The target was the CRM domain-containing protein from Sulfodiicoccus acidiphilus.

Target sequence: MSVGKRGLTEGSLNEISKRLKREGILKVRMRVAVEDRERFAVDASRRLGAKLLEVRGNTFIVVRDEASTGRGKGSS

Starting nanobody, numbered sequentially along the chain: QVQLQESGGGLVQAGGSLRLSCAVSGITVRTRELYWYRQAPGKQRELVAIILRNGPPFYADSAKGRFTISRDNTKNTVYLQMDNLKPEDTAVYYCNADDGGDDYWGQGTQVTVSS

Co-folded model of the target and the binder:
């Protein structure tokens, strides 16, 4: 899965969030040159409500946080 | 330079099993992050499984509990064991090596699950 060349817009974050909820895991490619890719990926993961699994070069991997899906509330 | 070659696809009945192989040359699988993707006709390509350099594997929801990604460092090969196959698993399966800059793909192997 790749983010468009405009980077992390509200529209692209919404699309990624929907897909992540459906599929559970995504690899996102950053098309924007950023000074600190790890900080960018951490910030994006927080905005998505997802767990950040790894940052590598121009990509990062996010996993659906079970708490963000409402399944962590009192579920075993 | 870097080549990924998938094999092991084919026709299988629902409930059956297949083992896909991805033979890798030009890079070592021991130190790499490797991925299995699949794409059914008319659908977006989707990530199925990840094997990290130094961590556990991770799976998409559609694969959890049925598929297992593994590697054999002596053969420089990555596997996807697929059990309890369903018709909706029908797709071309791709091996991918992506270091965040260079993005390498195999040619794909067809998996067809009949009911």
């Amino acid at each position: 899965m790749s983010v468009g060349k405009r980077g992390l817009t509200e529209g692209s974050l919404n699309e990624i969030s929907k897909r992540l909820k459906r599929e559970g895991i995504l690899k996102v490619r950053m098309r924007v040159a950023v000074e600190d890719r790890e900080r960018f990926a951490v910030d994006a993961s927080r905005r998505l409500g997802a767990k950040l699994l790894e940052v590598r070069g121009n990509t990062f991997i996010v996993v659906r946080d079970e708490a963000s899906t409402g399944r962590g509330k009192g579920s075993s | 330079q870097v080549q990924l070659q998938e094999s092991g696809g084919g026709l299988v009945q629902a409930g059956g099993s297949l083992r896909l192989s991805c033979a890798v040359s030009g890079i070592t699988v021991r130190t790499r992050e490797l991925y299995w993707y699949r794409q059914a006709p008319g659908k977006q390509r989707e990530l199925v499984a990840i094997i990290l350099r130094n961590g556990p594997p991770f799976y998409a929801d559609s694969a959890k509990g049925r598929f297992t990604i593994s590697r054999d460092n002596t053969k420089n090969t990555v596997y996807l064991q697929m059990d309890n196959l369903k018709p909706e698993d029908t797709a071309v399966y791709y091996c991918n090596a992506d270091d965040g800059g260079d993005d390498y793909w195999g040619q794909g192997t067809q998996v067809t699950v009949s009911s």

All structures and outcomes were computed, not measured by experiment.

The first candidate was G100L, in CDR3, where Gly100 made backbone hydrogen bonds to the target's Arg29 and Asn58. It was predicted to bind less strongly than the starting design, which remained the reference. The variant could not be placed reliably, perhaps because leucine disturbed a loop shape that depended on glycine.

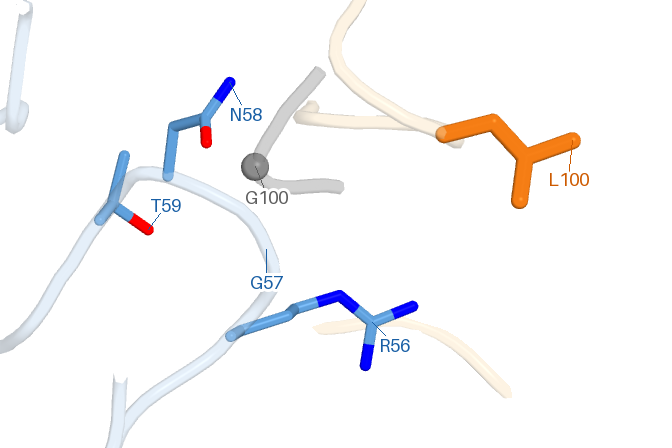
G100L on the reference's pose near target Arg56, Gly57, Asn58 and Thr59, with the old residue gray, the new orange and the target blue. Here and below, any dashes link polar atoms that lie close in one sampled model; the discussion ignores those that don't recur across predictions.

In F58H/Y59G/G101N, CDR2's Phe58 had rested against target Ile25 and Leu53, while Tyr59 grazed target Ile25 and Gly101 grazed target Arg29. Predicted binding trailed that of the reference. No dependable pose emerged. A polar histidine may have suited the hydrophobic patch poorly, but the swaps could not be separated.

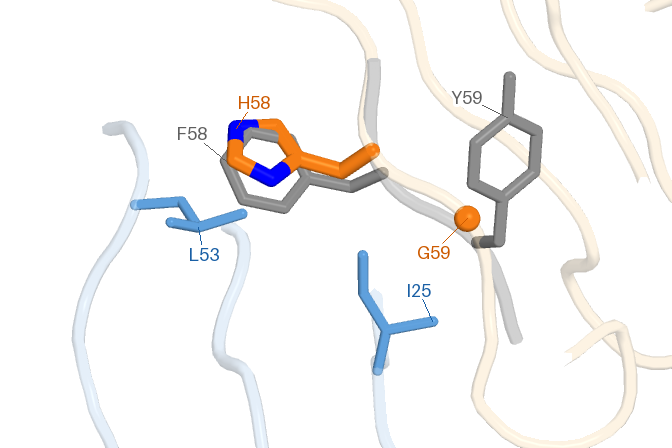
F58H and Y59G with target Ile25 and Leu53.

G101F tested that lightly engaged CDR3 glycine alone. The modelled hold on the target was about unchanged, so the reference stayed. Phe101 lay against target Gly57, suggesting room for a ring but little reward from this one contact.

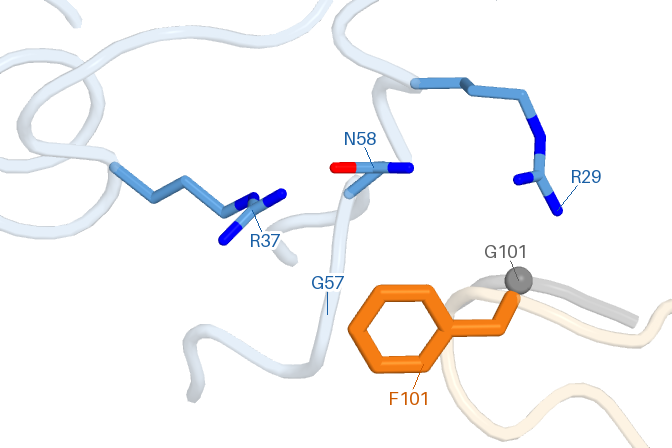
G101F with target Arg29, Arg37, Gly57 and Asn58.

R53I/F58Y changed Phe58 and CDR2's Arg53, which formed a salt bridge with target Glu54 but also pressed against the positive target Arg56. Computed binding was much like the reference's, and neither swap was kept. Tyr58 preserved both hydrophobic contacts, while Ile53 made no lasting ones. Losing an attraction and a repulsion together may have cancelled out.

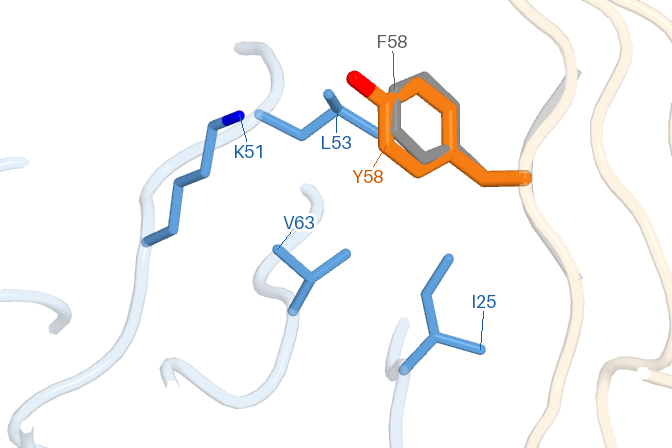
F58Y with target Ile25, Lys51, Leu53 and Val63.

L52M/G100Q replaced the hydrogen-bonding Gly100 and CDR2's Leu52, which only brushed target Leu53 and Glu54. The pair pushed predicted binding downward and was dropped. The pose was uncertain. Given the leucine result, losing Gly100 was the likelier cause.

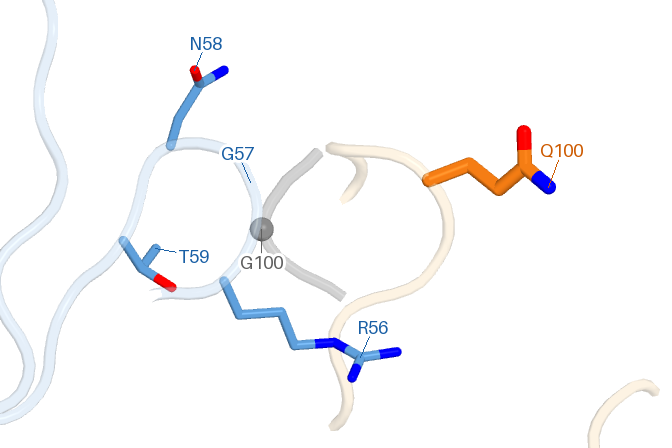
G100Q on the reference's pose near target Arg56, Gly57, Asn58 and Thr59.

P57T altered a CDR2 proline with no persistent target contact. Predicted affinity rose, and this became the reference. Thr57 made no lasting contact either, so the interface did not explain the gain. Freeing the backbone from proline's ring may have helped.

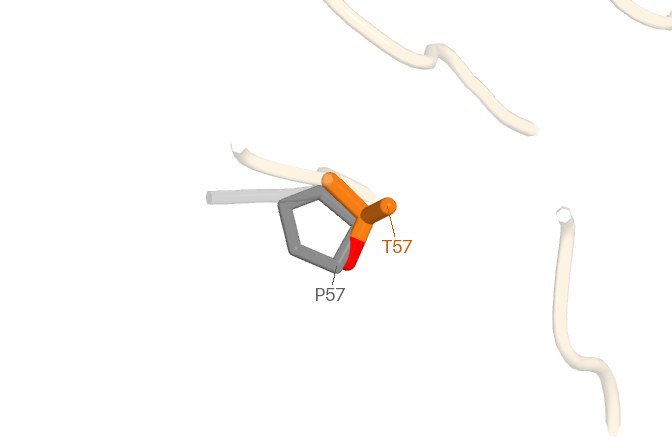
P57T, with no target residue near enough to draw.

Next came R53E/D103E. Arg53 still sat against target Arg56, and CDR3's Asp103 formed a salt bridge with target Arg29. The edited binder was expected to bind more strongly and became the reference. Glu53 turned a repulsion into a salt bridge with Arg56, and the longer Glu103 reached target Lys27 as well as Arg29. The binder's Thr31 and Asp99 also gained backbone hydrogen bonds to Arg56. Both swaps plausibly suited this basic surface, though neither was tested alone.

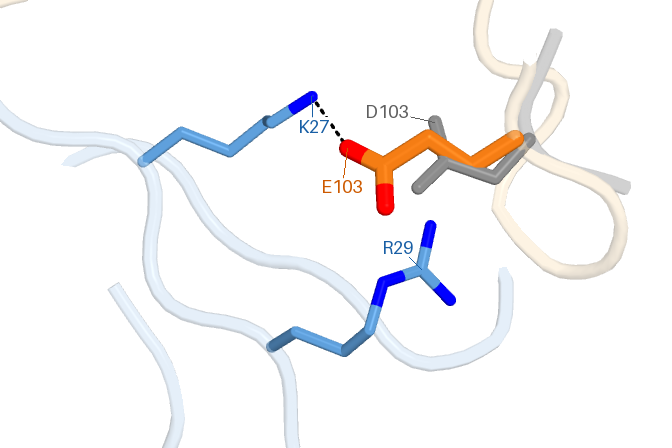
D103E with target Lys27 and Arg29.

D99S changed the CDR3 aspartate that had a backbone hydrogen bond to target Arg56. Computed binding fell short of the reference's, and Asp99 stayed. Ser99 only skimmed Arg56, so the lost bond, and possibly the lost negative charge, seemed to matter.

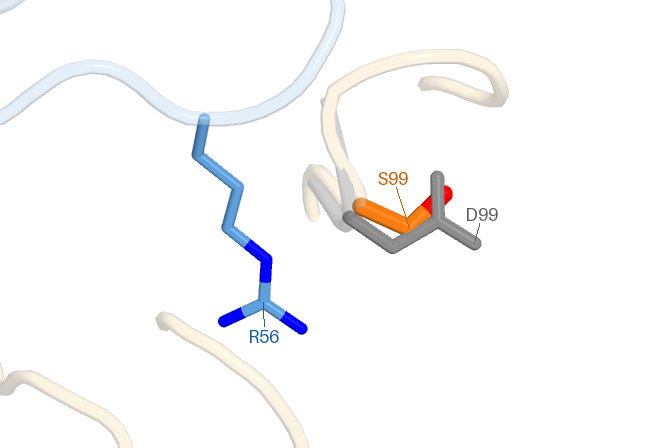
D99S with target Arg56.

In E33L/Y35I/I50F, CDR1's Glu33 had formed a salt bridge with target Arg56 while lying near the acidic target Glu54. Tyr35 had leaned on target Lys27 and Ile61, and Ile50 on target Ile25 and Ile61. The predicted hold was far weaker, and the candidate was discarded. Leu33 met target Arg56, Thr59 and Ile61, Ile35 kept only Lys27, and Phe50 added target Leu53. The extra nonpolar contact apparently could not replace the salt bridge, although any of the swaps might have contributed.

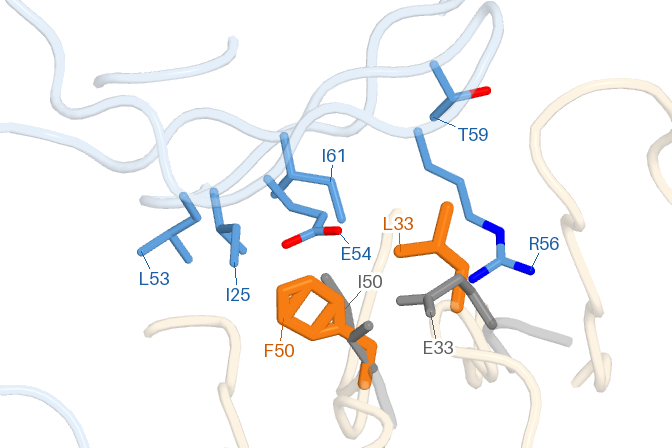
E33L and I50F with target Ile25, Leu53, Glu54, Arg56, Thr59 and Ile61.

D98N/G101D/E103I lay wholly in CDR3. Asp98 and Glu103 each formed salt bridges with target Lys27 and Arg29, and Gly101 had a backbone hydrogen bond to Arg29. Modelled binding was far inferior to the reference's, and the swaps were dropped. No trustworthy pose was found, probably because one new acid could not stand in for two well-placed ones.

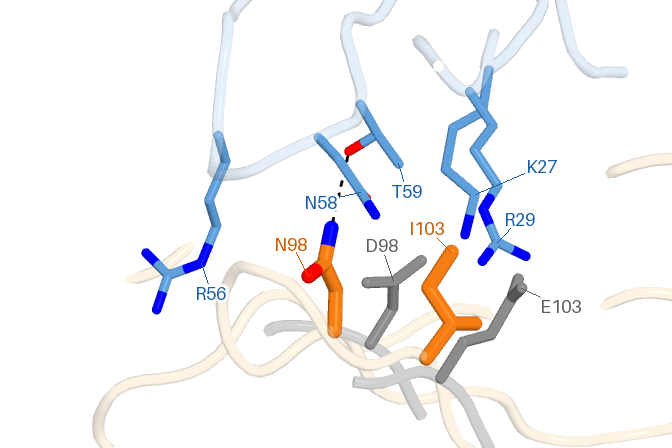
D98N and E103I with target Lys27, Arg29, Arg56, Asn58 and Thr59.

F58G/D99E replaced the ring over target Ile25 and Leu53 and the aspartate bonded to target Arg56. It drove predicted binding sharply downward and was set aside. Gly58 only grazed Ile25, Glu99 held no stable contact, and the binder's Gly100 lost its bond to target Asn58. Uncovering the hydrophobic patch and shifting CDR3 may both have hurt, even with the charge preserved.

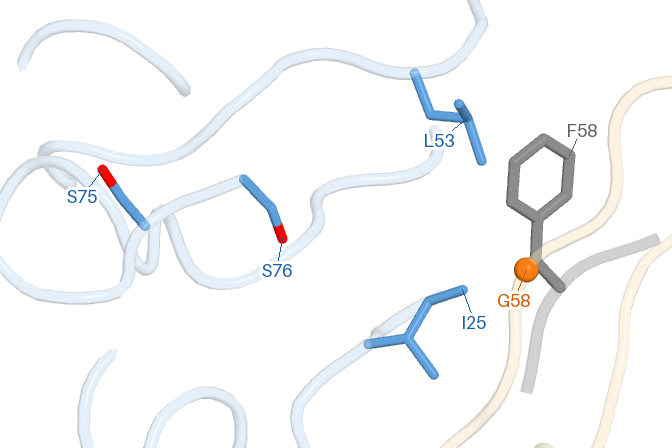
F58G with target Ile25, Leu53, Ser75 and Ser76.

G100S put a small side chain where the binder's backbone bonded to that of target Asn58. Predicted affinity fell steeply, so glycine stayed. Ser100 made no lasting contact. The binder's Glu33 and Asp99 also lost their bonds to target Arg56, and Glu103 its bridge to target Lys27. Such widespread loss from one small swap suggested that glycine's backbone geometry positioned the loop.

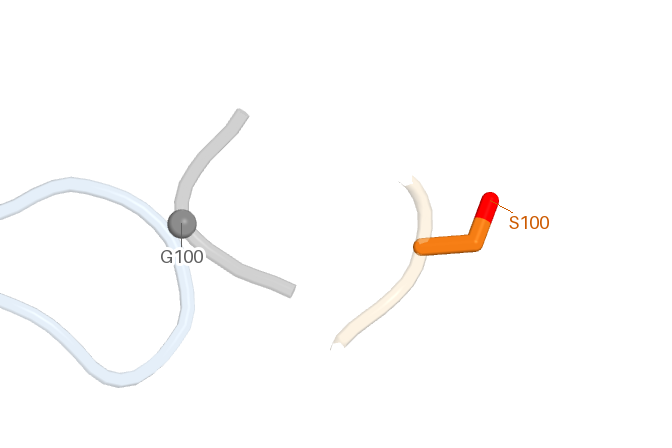
G100S with the earlier binder laid onto the new pose, and no target residue near enough to draw.

E33W/F58V/G100Y changed the residues holding target Arg56, the Ile25 and Leu53 patch, and Asn58, respectively. The variant was predicted to bind much less strongly and was not kept. Trp33 spread across target Glu54, Val55, Arg56 and Ile61, Val58 kept both hydrophobic contacts, and Tyr100 lay against target Arg56 and Gly57. Bulk seemingly did not compensate for the lost salt bridge and backbone bonds.

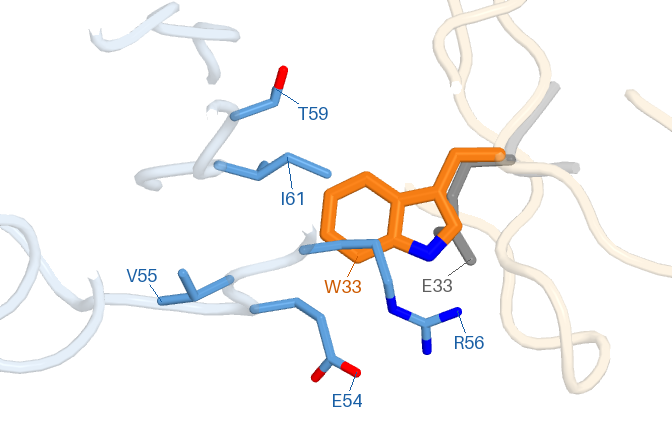
E33W with target Glu54, Val55, Arg56, Thr59 and Ile61.

D99T returned to the aspartate hydrogen-bonded to target Arg56. Predicted binding lagged behind the reference's, and the swap was dropped. Thr99 only brushed Arg56, and the binder's Thr31 lost its bond there too, although Gly100 regained one to target Arg29. Neither serine, threonine nor glutamate had kept the bond, which suggested that both aspartate's length and its charge counted.

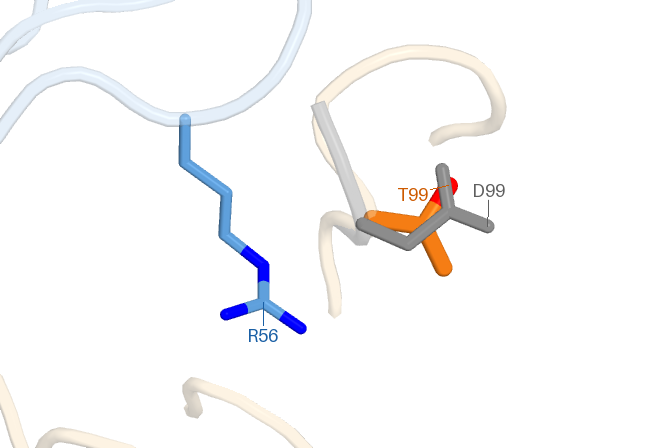
D99T with target Arg56.

D98Y replaced one of the acids paired with target Lys27 and Arg29. The computed hold was far weaker, so Asp98 stayed. The variant had no reliable pose. A bulky, neutral ring presumably could not substitute for a carboxylate serving two positive charges.

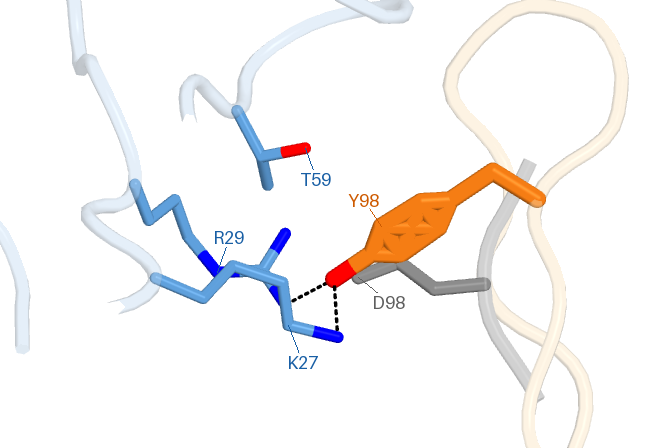
D98Y with target Lys27, Arg29 and Thr59.

In T31N/L52K/G101Y, Thr31 and Gly101 had made backbone hydrogen bonds to target Arg56 and Arg29, respectively, and Leu52 had skimmed target Glu54 and Ile61. Modelled binding was superior, and this became the reference. Lys52 formed a salt bridge with Glu54 despite lying near Arg56, and Tyr101 rested on target Gly57 and Asn58. Asn31 made no lasting contact, and the binder's Tyr35, Leu47 and Ile50 each lost a nonpolar one. The new bridge and ring contacts may have outweighed those losses, but no swap was isolated.

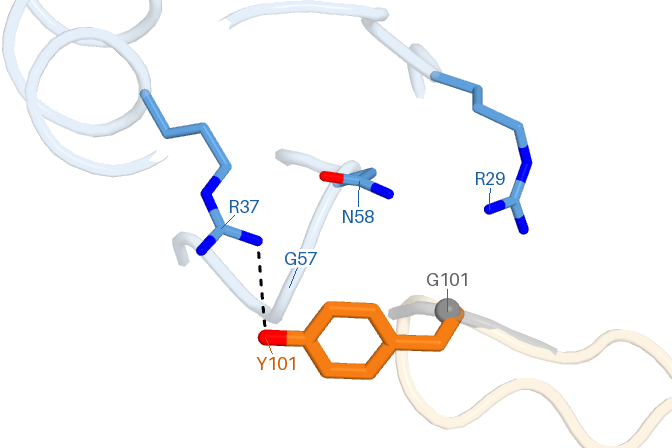
G101Y with target Arg29, Arg37, Gly57 and Asn58.

P56D changed another CDR2 proline with no persistent target contact. It moved predicted binding upward and was kept. Asp56 also stayed clear of the target, while the binder's Asn96 gained a hydrogen bond to target Lys27. The cause was unclear, though loop flexibility or negative charge near a basic target could have contributed.

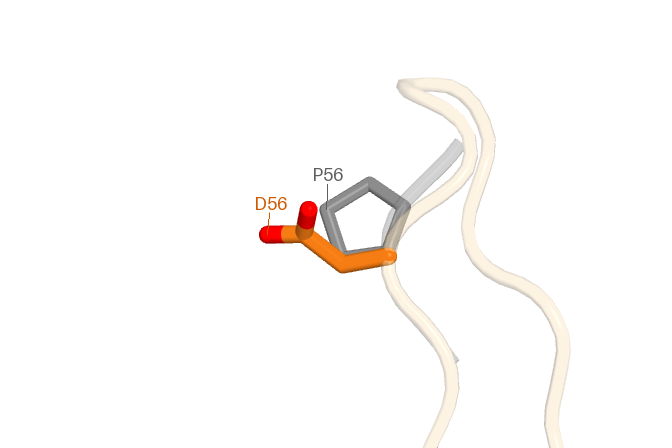
P56D, with no target residue near enough to draw.

The best design overall carried T31N/L52K/R53E/P56D/P57T/G101Y/D103E. It was predicted to bind far better than the start, with a confidently modelled interface.

Final sequence: QVQLQESGGGLVQAGGSLRLSCAVSGITVRNRELYWYRQAPGKQRELVAIIKENGDTFYADSAKGRFTISRDNTKNTVYLQMDNLKPEDTAVYYCNADDGYDEYWGQGTQVTVSS

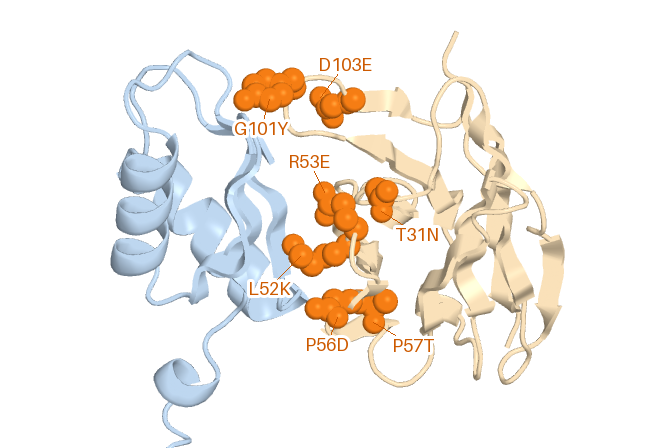
The final complex, with the target pale blue, the binder pale orange and the changed side chains as orange spheres.

The predictions favored a binder that met the target's basic residues with well-placed acids: Asp98 for Lys27 and Arg29, Glu103 for Arg29, and Glu33 and Glu53 for Arg56. Lys52 complemented target Glu54. They favored glycine at binder position 100, bonded to target Arg29 and Asn58, and aspartate at 99, although its bond was absent from the final model. Position 101 accepted an aromatic ring, and non-proline residues at 56 and 57 helped without direct contact.

The binder's Leu47, Ile50 and Phe58 covered target Ile25, Ile61 and Leu53, respectively, with tyrosine apparently tolerated at 58. Its Tyr35, Tyr37 and Asn96 around target Lys27, Gln44 and Arg45 at target Arg19, and Asp61 at target Glu23 and Arg64 completed the interface. The predictions argued against any of the side chains tried at 100, against stripping the ring from 58, and against trading the salt-bridging acids for neutral or bulky residues.